The target is a YqcC family protein from Luteimonas gilva: MVLPRCADNQGRAMSGLHERALASADAIETELRRIGAWRDEPLPEGAYGFRKAFAADTMAFEEWLQFVLLPRVREIVATGGAFPPRSQVGTYAIRNLDGREDCERLIGLLCEFDYLFASA

The starting design was an 81-residue minibinder: MDEEALRIFERLSKYFNLYNAIEDIYFFLKEKGDKDPREELRKIVREYAKKHGDLEEAEEIFEEAIEEVGDEDYDFIKSWQ

The predicted pose of the binder on its target:
Amino acid sequence: MVLPRCADNQGRAMSGLHERALASADAIETELRRIGAWRDEPLPEGAYGFRKAFAADTMAFEEWLQFVLLPRVREIVATGGAFPPRSQVGTYAIRNLDGREDCERLIGLLCEFDYLFASA
Amino acid sequence: MDEEALRIFERLSKYFNLYNAIEDIYFFLKEKGDKDPREELRKIVREYAKKHGDLEEAEEIFEEAIEEVGDEDYDFIKSWQ
């Protein structure tokens, strides 16, 4: 009987980046909840009409993480899709959250998220 | 010189390569309405390099990075949102 062993090996090999990205997304959510930044209520529909990077015209950076970035990451993982080739979420976090001492761990997690997609 | 931008540039350089730090601070200076963000960033990179002893290398990286940085803010982030 050839069941779990083949699937386990193939699944891990095929899902290495997907597994790491999902773990990163989970860590980011946990930290957002810990610092009190996770919303229980949805955003107004108009918030999704953003035109600027990081939805800076319609929502806070923490809201962009919760309602835009993390769902996008999880969708890519769930569908086995390809991630974009680069990320500068951590770089933006450093300057957007500068001076927020309660966000230092979150900033670190977002820098680690960016590292997942660094080609060099 | 924009001291806030220099401080943030130094912080970015602890986590990311100089190329990425230059790109991000260029966008930052543009968002702040700096009248000559390329020249302001050149000053920042030179000041950073004086502290770290890599002036010739830093200037080469700056010239290469600034040639590739467009005037469009974070176009690549669209694939994440």

The site on the target included a hydrophobic pocket lined by W64, L69, V73, F83, F113 and F117, a loop carrying R86 and Q88, and a helical surface bearing T91, I94, R95, D114 and Y115. The binder met it with its first two helices, the loop between them and its C-terminal loop. All structures and binding effects described here were computed, and none was measured. Each round altered the binder and was compared with the baseline, the best design up to that point.

Round 1 made the substitution W80I in the C-terminal loop. The tryptophan had filled the target's pocket and hydrogen-bonded to the backbone of target R86. Predicted affinity fell, and the starting design remained the baseline. The binder shifted, and isoleucine reached only target L69 and R72, probably being too small to replace the indole ring.

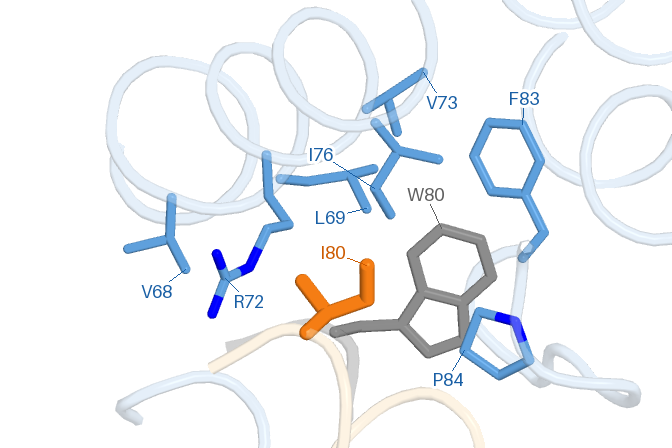
W80I near target L69, R72, V73 and F83, with the old side chain gray, the new one orange and target residues blue. Each close-up shows one of several predicted models, with close polar atoms joined by dashes; the discussion ignores those that don't recur across predictions.

Round 2 tested its neighbor with Q81V. The glutamine had rested on target F50 and hydrogen-bonded to W64 and the backbone of K52 and F54. The calculation disfavored the variant, and it was dropped. Valine kept only the F50 contact, and its short, branched side chain may have suited this spot poorly.

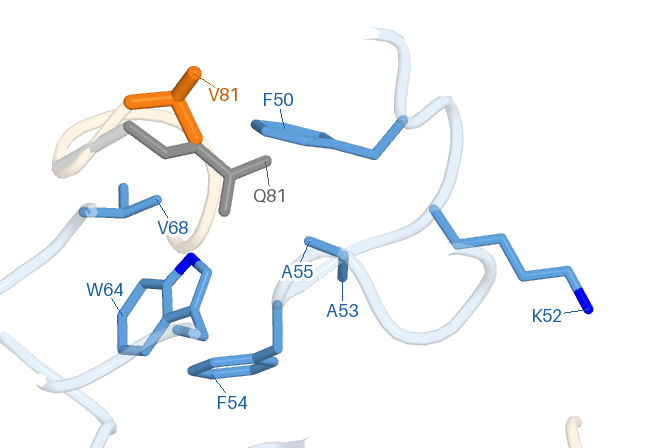
Q81V with target F50, K52, F54 and W64.

In round 3, R11L replaced a helix 1 arginine that lay against target I94 and formed salt bridges with D98 and E104. This was a far poorer predicted binder and was discarded. No reliable bound arrangement emerged, which suggests that pairing a positive charge with those acids helped locate the helix.

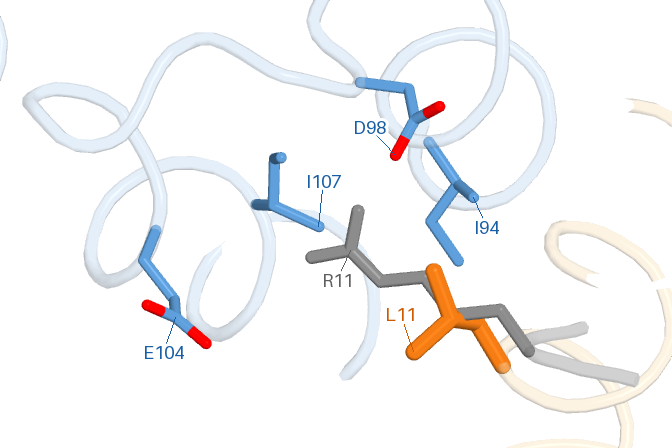
R11L with target I94, D98 and E104.

Round 4 introduced E23D in helix 2, where glutamate formed a salt bridge with target R86. The predicted effect was negative, so glutamate stayed. Aspartate still made the bridge, but binder Y74 lost its contacts with target A53, F54 and R95. The shorter side chain may have required a less favorable fit.

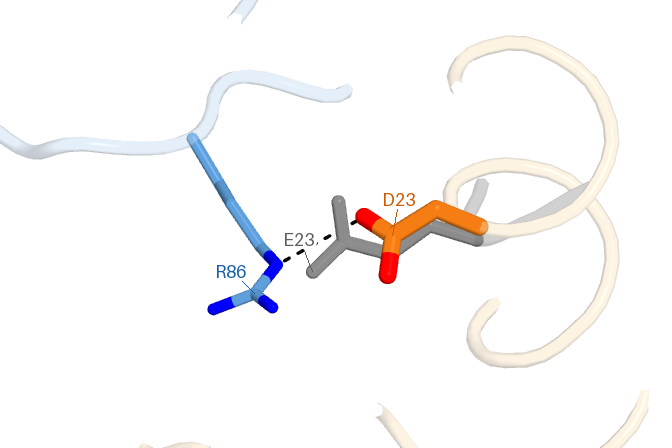
E23D beside target R86, with the old binder superimposed on the new pose.

Round 5 tried N20T, also in helix 2, where asparagine only grazed target R86 and Q88. Predicted affinity rose, and the variant became the baseline. Threonine merely brushed target T91, so the contacts do not explain the gain.

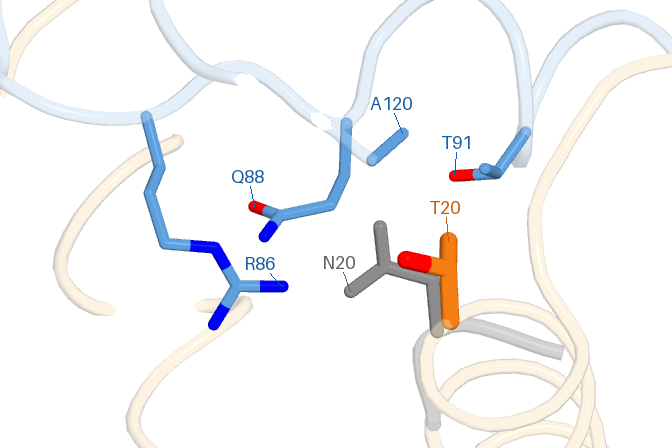
N20T with target R86, Q88 and T91.

Round 6 combined F9L and I77L. F9, in helix 1, had no lasting contact with the target, while I77, in the C-terminal loop, touched target A53 and F54. The calculation favored the pair, and both were carried forward. L9 still made no consistent contact, L77 lay against target F54 and Q88, and binder K78 gained a hydrogen bond to the backbone of target R51. The loop may have settled better, but neither substitution can be credited alone.

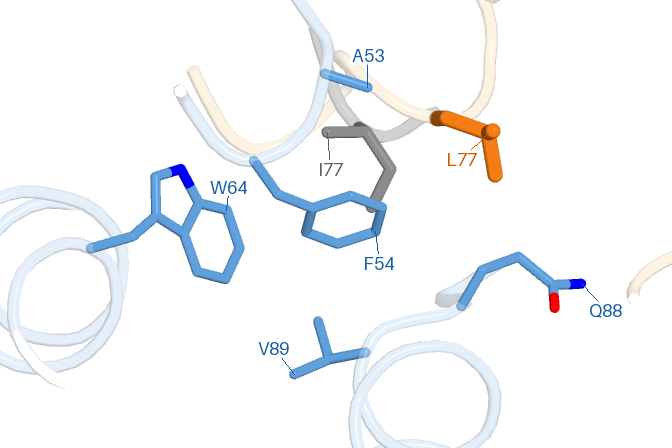
I77L with target A53, F54 and Q88.

Round 7 made D24H in helix 2. The aspartate had touched target T91 and formed a salt bridge with R95. The substitution was predicted to strengthen binding and joined the baseline. Histidine lay against target Q88 and D114, with a backbone hydrogen bond to Q88, while binder E4 picked up a salt bridge to target R95. A polar ring plausibly fitted here, and it removed a negative charge from the neighborhood of the acidic D114.

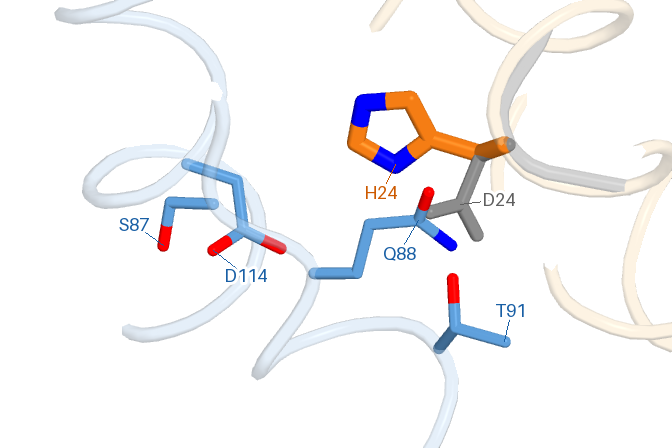
D24H with target Q88, T91 and D114, the old binder overlaid on the new pose.

Round 8 paired T20L and F27M in helix 2. In this baseline, T20 touched target Y115 and F27 rested on R86 and Q88. Predicted affinity fell sharply, and neither was kept. Leucine reached target Y115 and A118, but methionine scarcely met R86 and Q88. Losing the flat aromatic face may have been costly, although the leucine could also have been responsible.

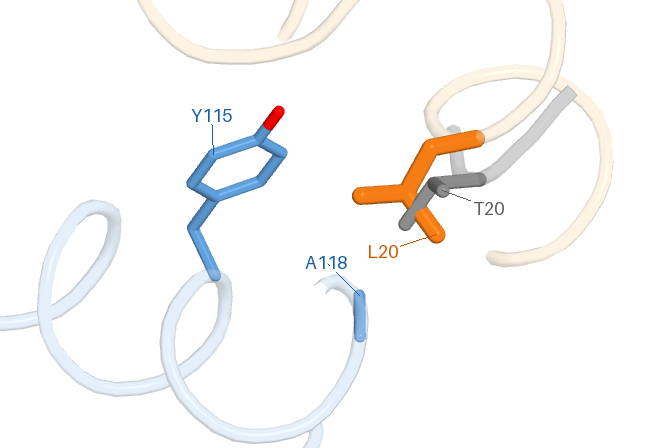
T20L with target Y115 and A118.

Round 9 brought two loop substitutions, N17D and S79D. N17 had hydrogen-bonded to target Y115, and S79 had only skimmed P84. The predicted effect was about neutral, leaving the baseline in place. D17 preserved the hydrogen bond, and D79 only brushed target P84 and R86, so the added charges apparently found no strong partner.

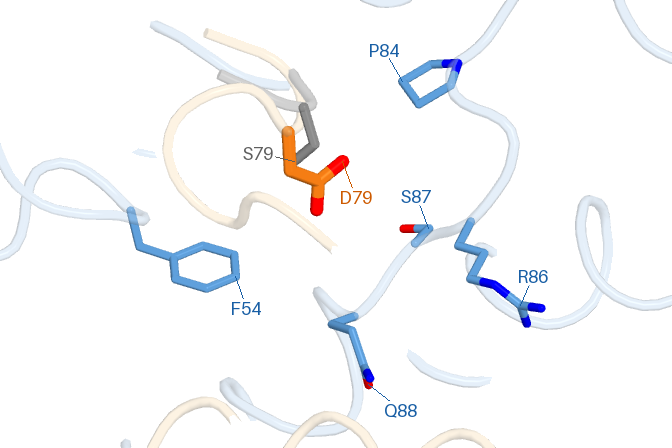
S79D with target P84, R86 and S87.

Round 10 tested H24N, replacing the histidine that lay against target Q88 and D114. The calculation strongly disfavored it, and histidine was retained. Asparagine hydrogen-bonded to target Q88, T91 and R95 but no longer reached D114. Since aspartate had also done worse here, the ring's size and shape seem to have mattered more than additional hydrogen bonds.

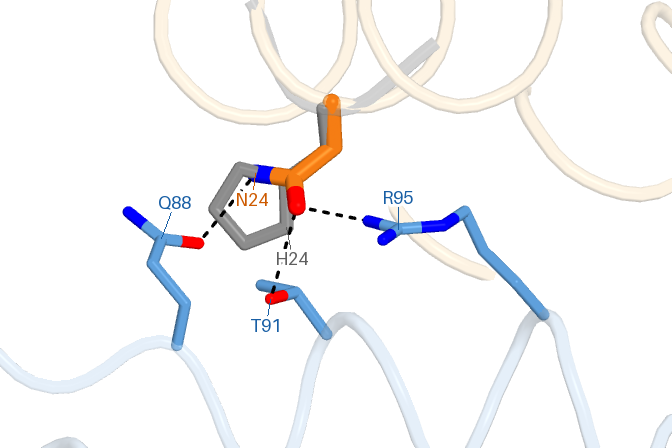
H24N with target Q88, T91 and R95, the old binder superimposed on the new pose.

In round 11, F16M accompanied Y26F. F16, between the helices, covered target C111, D114 and Y115, whereas Y26, in helix 2, had no persistent target contact. Predicted affinity hardly moved, and the pair was not adopted. Methionine kept only Y115, and F26 stayed out of the interface. Binder N17 now leaned on target Y115, perhaps offsetting the loss.

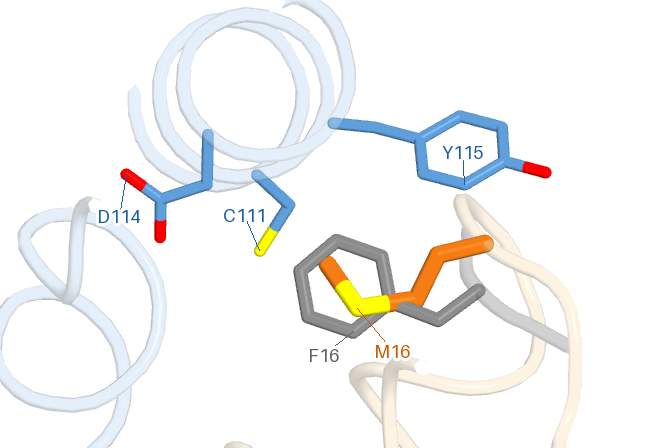
F16M with target C111, D114 and Y115.

Round 12 enlarged a ring in the C-terminal loop with F76W. The phenylalanine had touched target F54, Q88 and Y92. The variant was about as good a predicted binder as the baseline, which stood. Tryptophan lay against target R86 and Q88, apparently trading one patch of surface for another.

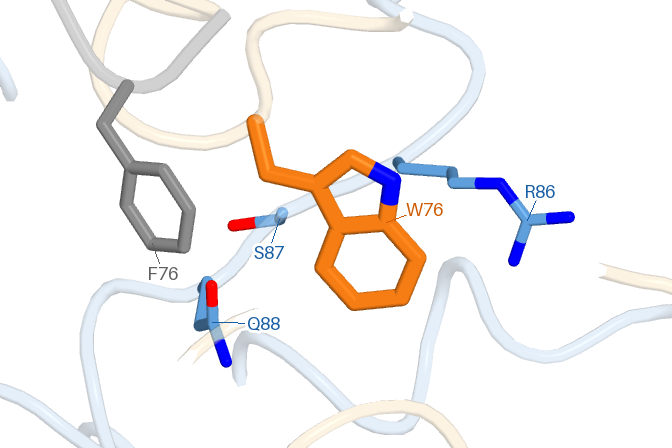
F76W with target R86, S87 and Q88, the old binder overlaid on the new pose.

Round 13 combined E23N and F27Q. E23 had supplied a salt bridge to target R86, and F27 had covered R86 and Q88. The predicted effect was strongly negative, and both were set aside. N23 had no stable contact, Q27 only grazed target R95, and binder E4 and I8 lost their holds on the target. Helix 2 had probably lost its grip on R86, though the two contributions cannot be separated.

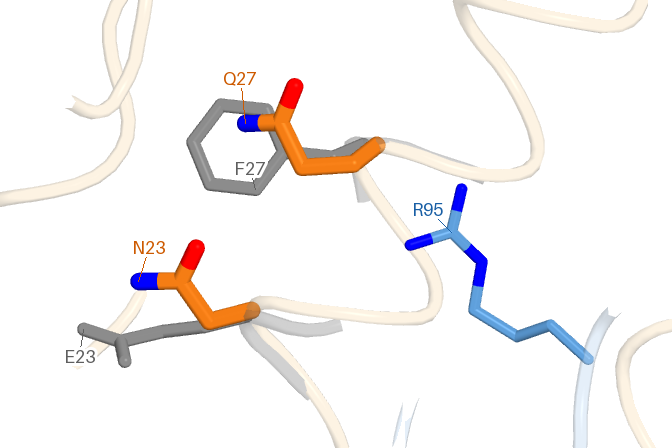
F27Q and E23N, with target R95.

Round 14 tried Q81L. The glutamine now touched target F50 and hydrogen-bonded to W64. Predicted affinity was essentially unchanged, so the baseline was kept. Leucine retained F50 and made a backbone hydrogen bond to target R72. The amide was therefore probably dispensable here. Leucine may fit better than valine did, although they were tested on different baselines.

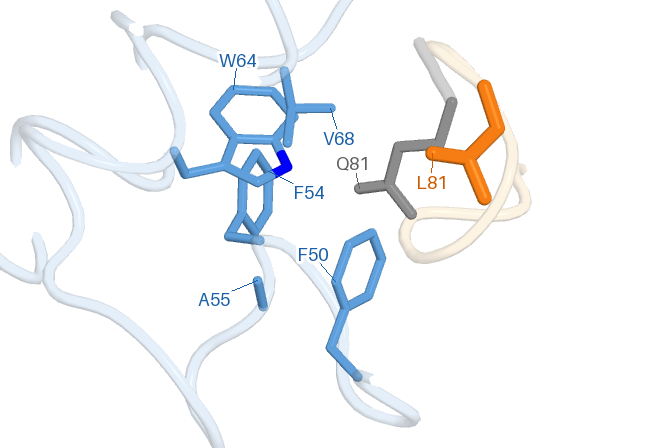
Q81L with target F50, F54 and W64.

Round 15 made E23A alone, at the glutamate paired with target R86. It was predicted to weaken binding greatly and was not kept. Alanine made no lasting contact, the binder moved, and its E4 and I8 again lost contacts. With F27 intact, this result points to the salt bridge as an anchor for the whole arrangement.

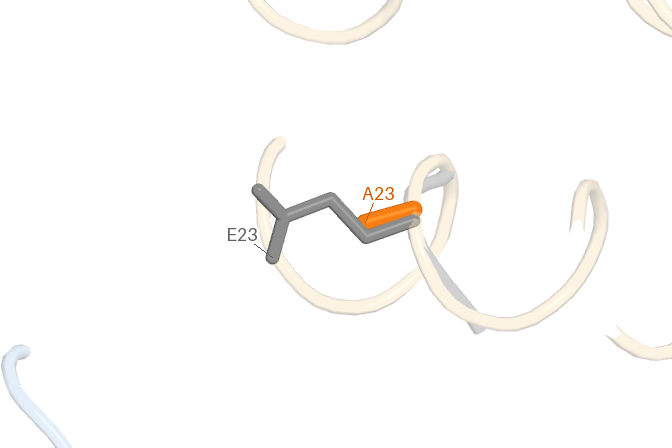
E23A, with the old binder superimposed on the new pose and no target residue near enough to draw.

Round 16 joined I8L with S79P. I8, in helix 1, sat against target T91 and I94, while S79 lightly touched P84. The result was a much poorer predicted binder, and the baseline held. Leucine moved to target R95 and proline rested on P84, while the salt bridges from binder E4 and R7 disappeared. Either a displaced helix or a stiffened loop could account for the loss.

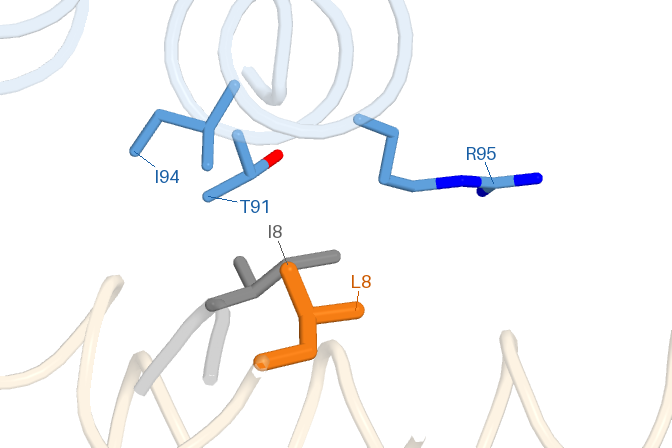
I8L with target T91, I94 and R95.

Round 17 repeated E23D on the current baseline, where glutamate still paired with target R86. Predicted affinity fell, and glutamate again stayed. The bridge survived, but binder Y74 lost its contact with target R86. Both aspartate trials suggest that reach mattered as well as charge.

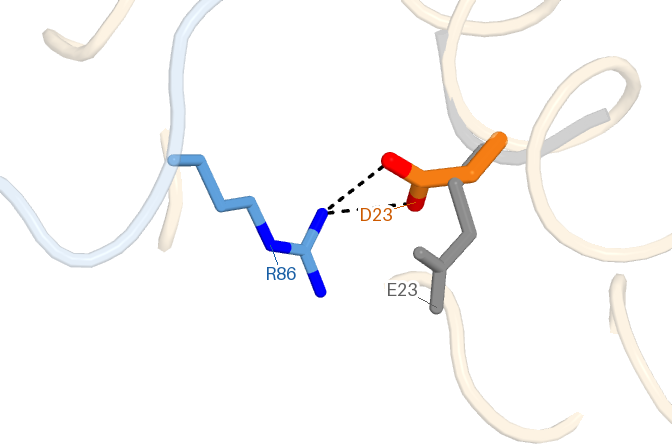
E23D beside target R86.

Round 18 tested W80L. The tryptophan spanned the target's pocket from W64 to F117 and hydrogen-bonded to S87. The calculation disfavored leucine by a wide margin, and it was dropped. It touched target W64, V68, L69 and R72 but missed F83, F113 and F117, while binder F76 moved toward the vacated surface. Like isoleucine, it appeared too small for the pocket.

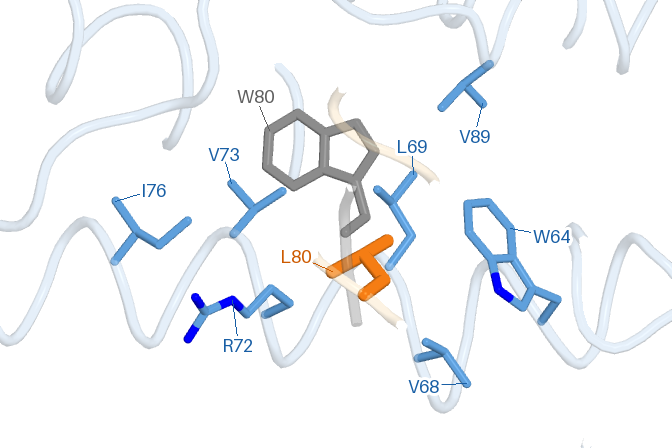
W80L with target W64, V68, L69 and R72.

The best design was the baseline set in round 7, carrying F9L, N20T, D24H and I77L. It was a far better predicted binder than the start, with a confidently modelled interface: MDEEALRILERLSKYFNLYTAIEHIYFFLKEKGDKDPREELRKIVREYAKKHGDLEEAEEIFEEAIEEVGDEDYDFLKSWQ

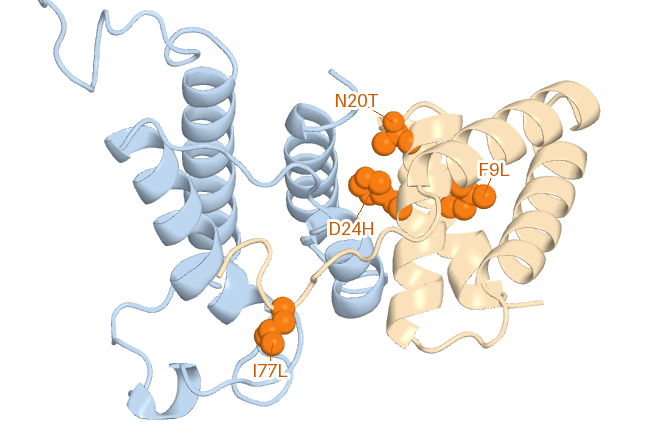
The whole final complex, with the target pale blue, the binder pale orange and side chains differing from the start shown as orange spheres.

For this target, the predictions favor a binder with tryptophan at 80 to fill the hydrophobic pocket, arginine at 11 to meet target D98 and E104, glutamate at 23 to reach target R86, and histidine at 24 against target Q88 and D114. They prefer threonine to asparagine at 20 and support leucines at 9 and 77 as a pair. Phenylalanine at 27 and isoleucine at 8 seem worth keeping, though each was changed only alongside another residue. Positions 16, 17, 26, 76 and 81 accepted some alternatives without gain, as did 79 with aspartate. The calculations argue against smaller aliphatic residues at 80, leucine at 11, shortening or neutralizing 23, aspartate or asparagine at 24, and valine at 81.